Q: What is the starting design, and how does it sit on its target?

A: It is a nanobody against a bacterial GNAT family N-acetyltransferase.

Target: MEEDVVRRVFGGQVCLVVRMMPDERRIALEEAVALWRRSVKATHAFLTEEDIDSLVPSVMAGWLGVPELWSVRDAAGTMQAFMGIGGEMLEMLFVDPGWRGRGIGRALVELATGCRGVVRVDVNEQNPQAAGFYERMGFCVTGRSETDGEGRPFPLLHMVWCPGRFGAG

Starting nanobody: EVQLVESGGGLVQAGGSLRLSCVASGITLINNILAWYRQPPGNERDWVATIYEDITLYADSVKGRFTVSRDNAKNTLYLQMNSLEPEDTATYYCWDATSNIWGQGTLVTVSS

The two are predicted to dock like this:
């Protein structure tokens, strides 16, 4: 059985990396939406407040319904990151802006690709920091869409993790 | 077939009230994430309110004036709109975000 709770150190603090059960998702829903809002505001300057607000129901649906969900809580018990996985797709990854640069995002993506079978992620073309992050994690751009999943004019880059490129030739 | 059908829109004077209904058929709304959006004439669609279980969230522009609720027995989502302003004029849509099903919309016109 894989561990549902793992202790990891980020920025000198012991944090809990937790695979979220459905009841836990319901309890933490408002906290997760607040974290998402802060993260998107900090990383998606191309979105207005109205654009961000319009995504609230979609984020709630993803948080509650994604097949596999992981969170990271600091020593005080506060959620500082979460990651949603749908089969081979990394559906969501959000880190609190004050906790960026501590290796949380990398640790979650390594868990996703190395342990959970993730091979794909979509990222907004207008968020080059995110695209760069996934490229450093071994993802490559393979395609582009003119609109996001809501049909809004925010293009997406489609990225694939390419482990065979480095190992098999 | 699966449908969400909005009703209750119409012409109302500023300061007035309306109650919108969204009735589902072919799906159940129980335990789903339900939302109201609106599209003002010539503008993009804006989020209005969301309800999930006992959690409600509102756009700042409607907070304190609008109330979202649901009746699981009637498979119906409601939007109570009070203290209406001309800026509230829009086509109002319900959305079941869990099933990704939209209604066809109901027009609300608020006259000064």
């Amino acid at each position: 059985m894989e561990e549902d709770v793992v202790r990891r150190v980020f920025g000198g603090q012991v944090c809990l990396v937790v695979r979220m059960m459905p009841d836990e998702r319901r309890i933490a829903l408002e906290e997760a939406v607040a974290l998402w809002r802060r993260s998107v505001k900090a990383t998606h300057a191309f979105l207005t407040e109205e654009d961000i607000d319009s995504l609230v129901p979609s984020v709630m649906a993803g948080w509650l319904g994604v097949p596999e969900l992981w969170s990271v809580r600091d020593a005080a018990g506060t959620m500082q990151a979460f990651m949603g996985i749908g089969g081979e797709m990394l559906e969501m990854l959000f880190v609190d802006p004050g906790w960026r640069g501590r290796g949380i995002g990398r640790a979650l993506v390594e868990l996703a690709t190395g342990c959970r079978g993730v091979v794909r992620v979509d990222v907004n073309e207008q968020n080059p920091q995110a695209a760069g992050f996934y490229e450093r994690m071994g993802f490559c751009v393979t395609g582009r869409s003119e609109t996001d999943g809501e049909g809004r004019p925010f293009p997406l880059l489609h990225m694939v993790w390419c482990p065979g490129r480095f190992g098999a030739g | 077939e699966v449908q969400l059908v909005e009703s209750g829109g119409g012409l109302v004077q500023a300061g007035g009230s309306l109650r919108l209904s969204c009735v589902a058929s072919g799906i159940t709304l129980i335990n789903n994430i339900l939302a109201w959006y609106r599209q003002p004439p010539g503008n993009e669609r804006d989020w209005v309110a969301t309800i999930y279980e006992d959690i409600t969230l509102y756009a700042d522009s409607v907070k304190g004036r609008f109330t979202v609720s649901r009746d699981n027995a009637k498979n119906t989502l409601y939007l109570q709109m009070n203290s209406l302003e001309p800026e509230d004029t829009a086509t109002y849509y319900c959305w079941d975000a869990t099933s990704n099903i939209w209604g066809q919309g109901t027009l609300v016109t608020v006259s000064s």

Structures and binding outcomes here are all computed, not measured. Numbering is sequential along each chain, not an antibody scheme.

The binder lies against target helices. Its Ile33, Ala35, Tyr37, Trp47, Trp95 and Ala97 surround the target's Pro57, and Tyr37 hydrogen-bonds to the backbone of target Ser54. In CDR2, Thr50 and Leu57 touch target Met60, while Glu53 forms a salt bridge with target Arg26.

Q: Should I worry that T50Y+E53W might wreck binding?

A: Yes, binding is predicted to worsen sharply, with no reliable pose. Tyrosine may crowd the target's Met60, and tryptophan cannot form the salt bridge to its Arg26. Either could be responsible.

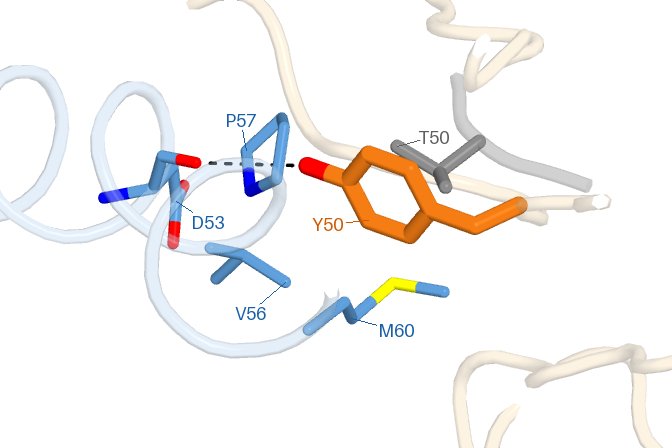
T50Y near target Pro57 and Met60, with the old side chain gray, the new orange and target residues blue. The close-ups each come from a single predicted structure, whose polar contacts are dashed; the description keeps to bonds found in a majority of the models.

Q: Does I33W+L57I compromise binding relative to the best design so far?

A: Yes, severely: the prediction finds no settled placement. In CDR1, Ile33 fits against target Pro57, Met60, Ala61 and Leu64, probably leaving little room for tryptophan. Isoleucine's branching could also disturb the binder's contact with Met60.

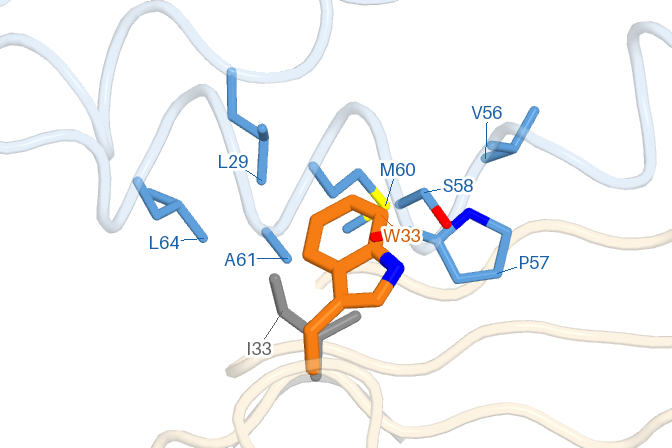
I33W, overlaid on the earlier pose, near target Pro57, Met60, Ala61 and Leu64.

Q: Could N32K+A97L cost the binder some grip?

A: No, the predicted grip stays about the same. Binder position 32 makes no lasting contact either way, and leucine in CDR3 touches target Pro57 as alanine did. Neighboring contacts shift, but the starting design stays.

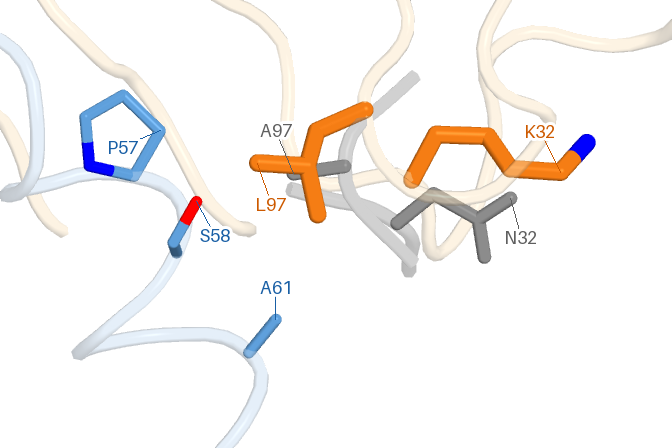
A97L and N32K with target Pro57, Ser58 and Ala61.

Q: Is I55D+A97G predicted to be an improvement?

A: No, a large step backward, with no dependable pose. Binder Ile55 rests against target Glu30, which would probably repel an aspartate. Glycine also removes the methyl group touching the target's Pro57.

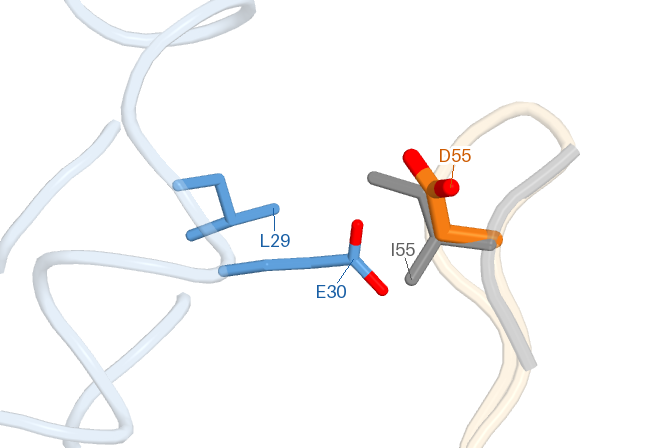
I55D, overlaid on the earlier pose, near target Leu29 and Glu30.

Q: Might T50L+Y52I damage binding?

A: Yes, predicted binding falls steeply and the placement becomes uncertain. Binder Tyr52 spans target Arg26, Leu29 and Leu64, a reach isoleucine may lack, while leucine may be too large beside Met60.

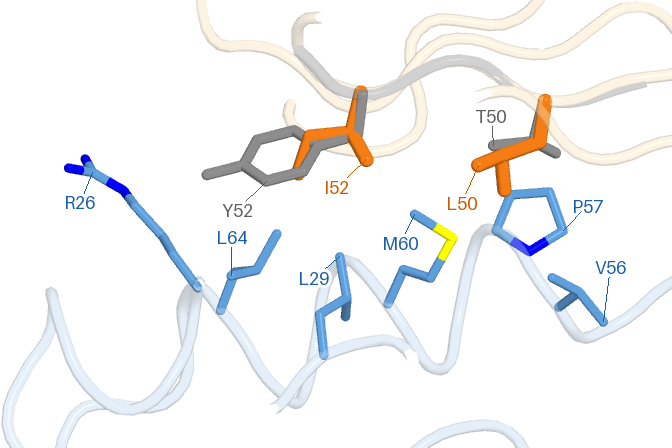
Y52I and T50L, overlaid on the earlier pose, near target Arg26, Leu29, Met60 and Leu64.

Q: Does Y52L+A97E compromise binding?

A: No, it roughly matches the best design so far in the prediction. Leu52 trades the tyrosine's contacts for target Met60, and Glu97 touches target Ala61 instead of Pro57. Gains at target Leu29 and Glu30 may offset losses elsewhere. Neither substitution is kept.

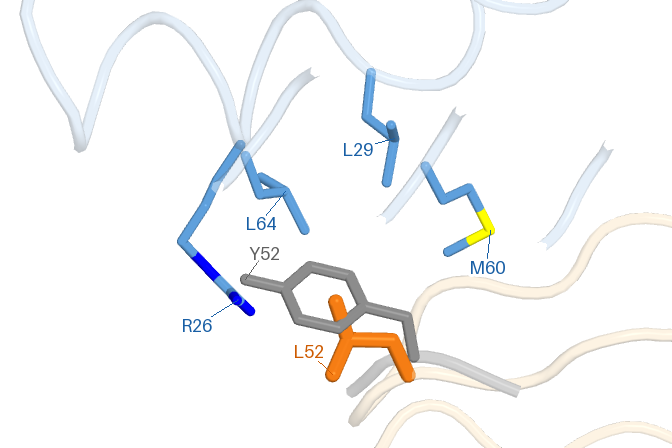
Y52L with target Arg26, Leu29, Met60 and Leu64.

Q: Could I33V+Y52F loosen the grip?

A: No, the predicted grip tightens, and both substitutions carry forward. Binder Val33 keeps target Pro57, Met60 and Ala61 but loses Leu64. Phe52 retains the tyrosine's contacts, so the hydroxyl seems dispensable on this largely hydrophobic patch. The contacts alone don't explain the gain.

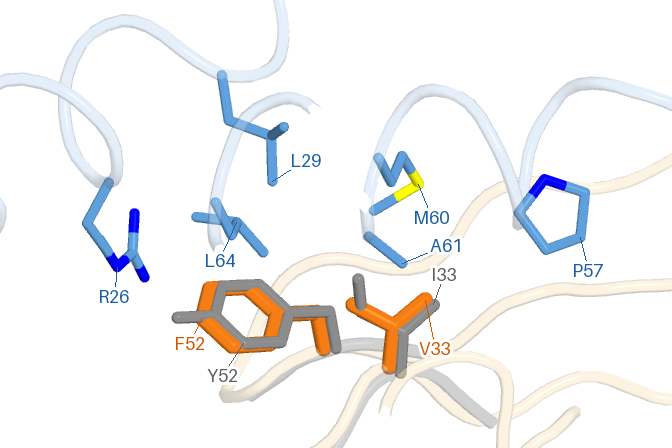
I33V and Y52F with target Arg26, Leu29, Pro57, Met60, Ala61 and Leu64.

Q: Would T50R+L57N improve on that?

A: No, it is predicted to be far worse, with no convincing pose. Arginine brings bulk and charge against the target's Met60. Binder Leu57 now only grazes target Val56 and Met60, and polar asparagine seems ill suited to them.

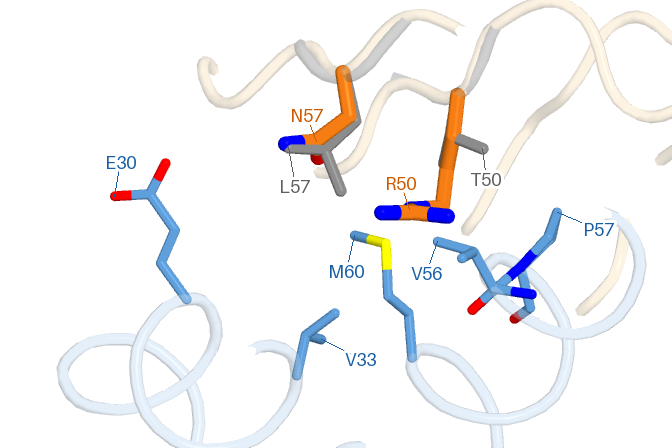
T50R and L57N, overlaid on the earlier pose, near target Val56, Pro57 and Met60.

Q: Should I be concerned about T50D+I55Y?

A: Yes, expected binding drops heavily, and no clear pose emerges. Aspartate would probably bury a charge against target Met60, and tyrosine may not fit where isoleucine meets target Glu30.

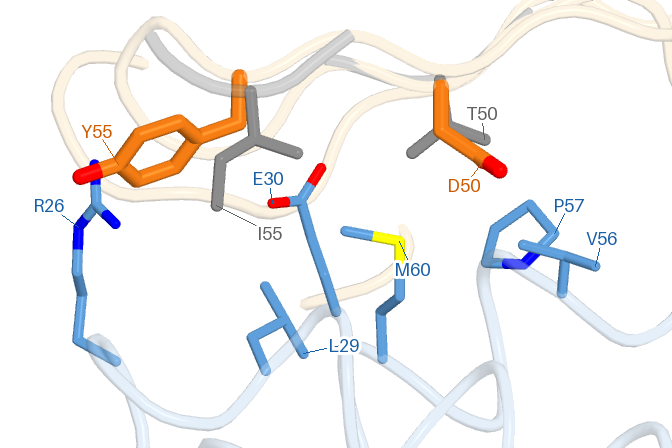
I55Y and T50D, overlaid on the earlier pose, near target Leu29, Glu30 and Met60.

Q: Does V33W+D54Y set binding back?

A: Yes, greatly, leaving the modelled placement unreliable. Binder Asp54 has no stable target contact to lose. Suspicion falls on tryptophan, again replacing a compact side chain against target Pro57, Met60 and Ala61, though it is never tried alone.

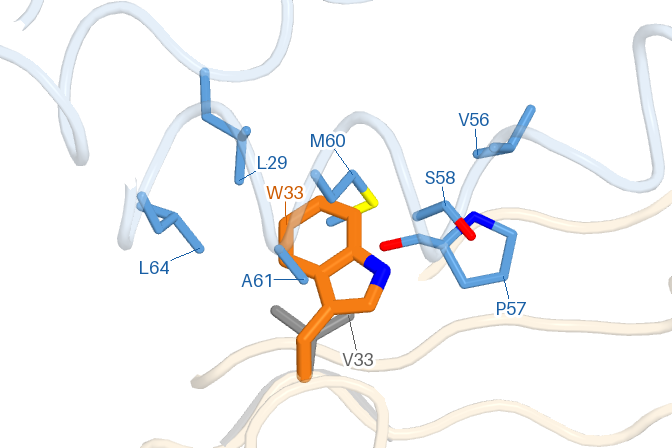
V33W, overlaid on the earlier pose, near target Pro57, Met60 and Ala61.

Q: Could F52L+E53R weaken the binder's hold?

A: Yes, the predicted hold is much weaker, with no trustworthy pose. Leucine gives up the ring against target Leu29 and Leu64, though it was tolerated earlier. The likelier problem is arginine, which turns attraction to target Arg26 into repulsion.

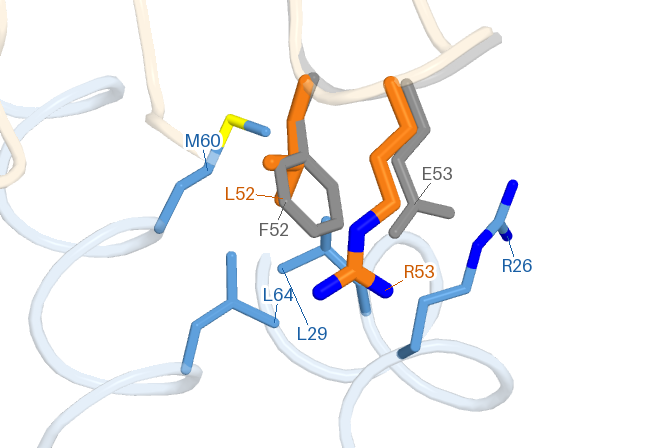
F52L and E53R, overlaid on the earlier pose, near target Arg26, Leu29 and Leu64.

Q: Is E53D+D54Q predicted to do better than the best design so far?

A: No, roughly equal, so it is not adopted. The shorter Asp53 only brushes target Arg26 but keeps the negative charge, and Gln54 forms no steady contact. A full salt bridge appears unnecessary.

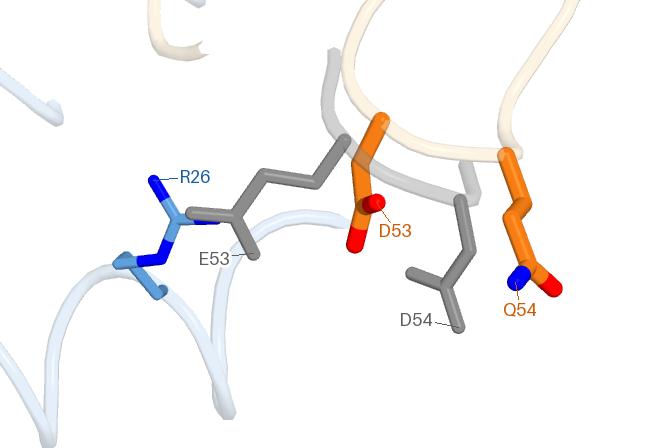
E53D and D54Q with target Arg26.

Q: Is T50I+T98N cause for worry?

A: Yes, binding is predicted to suffer badly, without a well-defined pose. Binder Thr98 only skims target Ala61. Isoleucine enlarges the side chain facing target Met60, so crowding is again plausible.

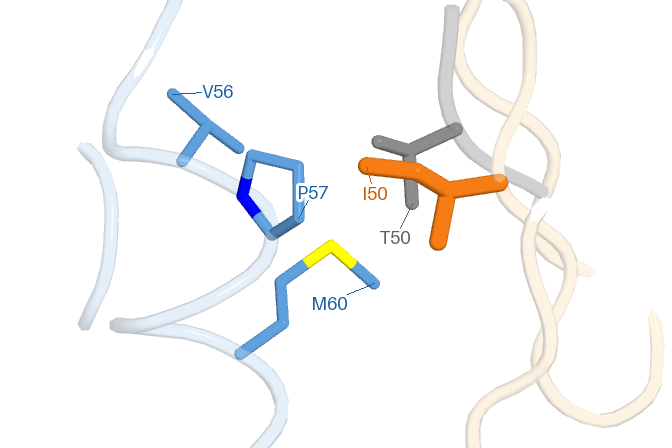
T50I with target Val56, Pro57 and Met60.

Q: Does F52L+I55P compromise binding?

A: Yes, by a wide margin in the prediction. Leu52 keeps target Leu64 but loses Arg26 and Leu29. Pro55 still touches target Glu30, yet its rigid backbone may distort CDR2. Leucine was tolerated once, so the lost ring may not be the whole explanation.

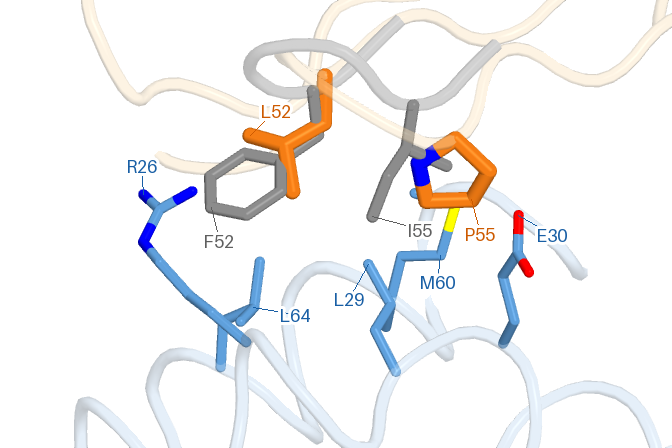
F52L and I55P with target Arg26, Leu29, Glu30 and Leu64.

Q: Could E53W+D54Q cost some grip?

A: Yes, the predicted grip loosens drastically and the pose is uncertain. D54Q was harmless alongside Asp53, which singles out the tryptophan. Facing target Arg26, a small acid seems to suit far better than a bulky neutral ring.

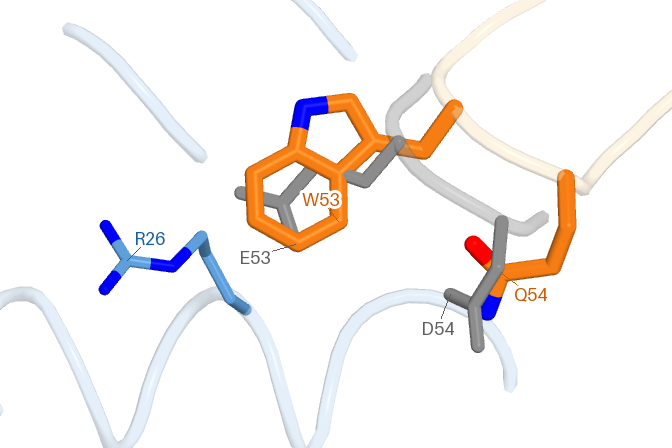
E53W and D54Q with target Arg26.

Q: Is N32Q+L57M a predicted improvement?

A: Yes, and both substitutions are kept. Where leucine only grazed the target, the binder's long, flexible Met57 nestles against target Glu30, Val33 and Met60. Gln32 makes no lasting contact, so methionine is the likelier contributor, though this variant cannot separate them.

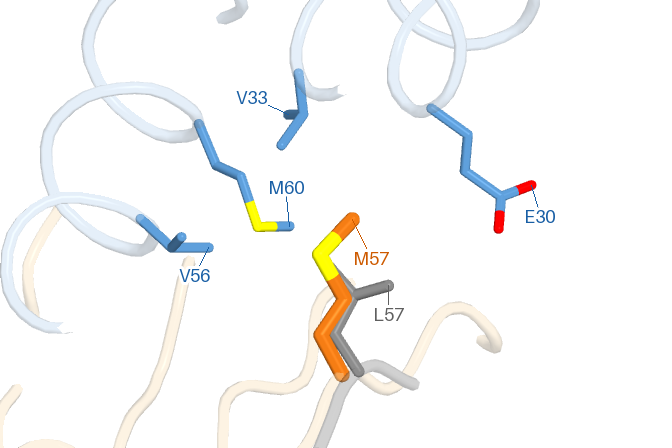
L57M with target Glu30, Val33, Val56 and Met60.

Q: Might M57L+A97L hurt binding?

A: Yes, predicted binding is far poorer, with no secure pose. The binder loses methionine's reach to target Glu30 and Val33 and adds bulk at target Pro57. Both leucines were tolerated together earlier, so the contacts don't explain so large a drop.

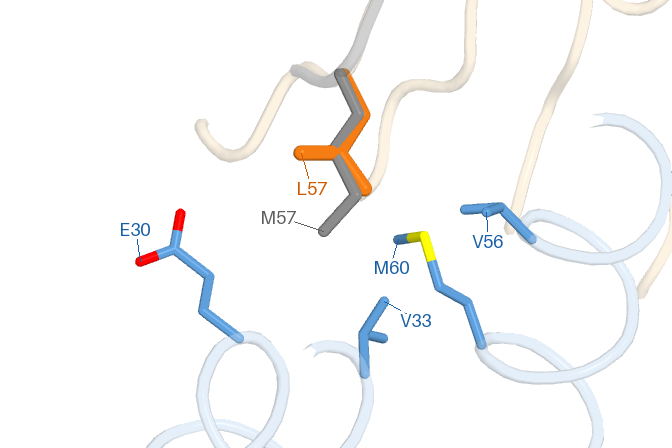
M57L with target Glu30, Val33, Val56 and Met60.

Q: Does T50A+T98N compromise binding?

A: No, it is a predicted improvement, and both are kept. Ala50 touches target Pro57 and Met60, as threonine did in the preceding best design, and Asn98 still only skims target Ala61. T98N fared badly with Ile50, albeit in an earlier background, suggesting that a small residue at 50 lets the surfaces fit together.

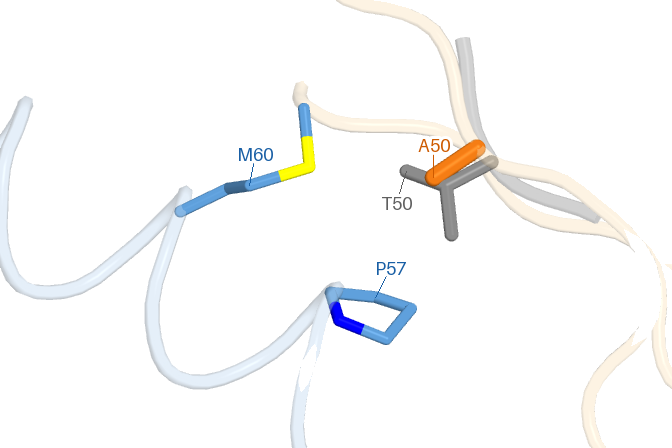
T50A with target Pro57 and Met60.

Q: Which design comes out best overall?

A: The one carrying N32Q+I33V+T50A+Y52F+L57M+T98N. It has a confident modelled interface and is predicted to bind far better than the start.

Final nanobody: EVQLVESGGGLVQAGGSLRLSCVASGITLINQVLAWYRQPPGNERDWVAAIFEDITMYADSVKGRFTVSRDNAKNTLYLQMNSLEPEDTATYYCWDANSNIWGQGTLVTVSS

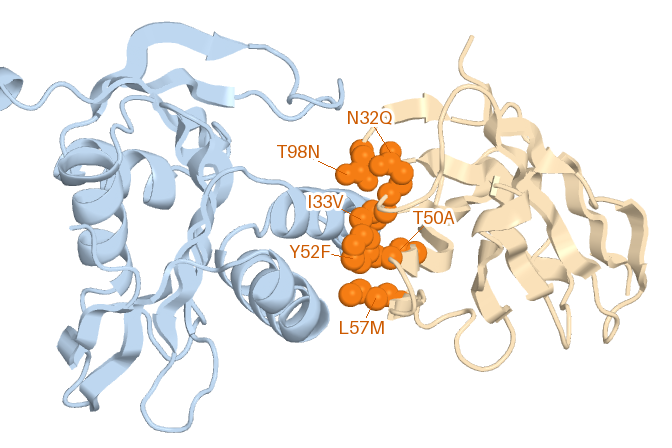
The final complex, target pale blue and binder pale orange, with side chains that differ from the start as orange spheres.

Q: What does this target want from a binder?

A: The predictions favor a close hydrophobic fit around target Pro57 and Met60. Compact binder residues, Val33 and Ala50, sit there alongside the unchanged Ala35, Tyr37, Trp47, Trp95 and Ala97, with Tyr37 bonding to the backbone of target Ser54. In CDR2, they favor Phe52 against target Leu29 and Leu64, an acid at 53 facing Arg26, Ile55 against Leu29 and Glu30, and a flexible Met57 reaching target Val33 and Met60. Binder positions 32, 54 and 98 contribute little contact.

They disfavor tryptophan at binder position 33, larger or charged residues at 50, arginine or tryptophan at 53, and aspartate, tyrosine or proline at 55. Because substitutions came in pairs, most of these individual preferences remain inferences.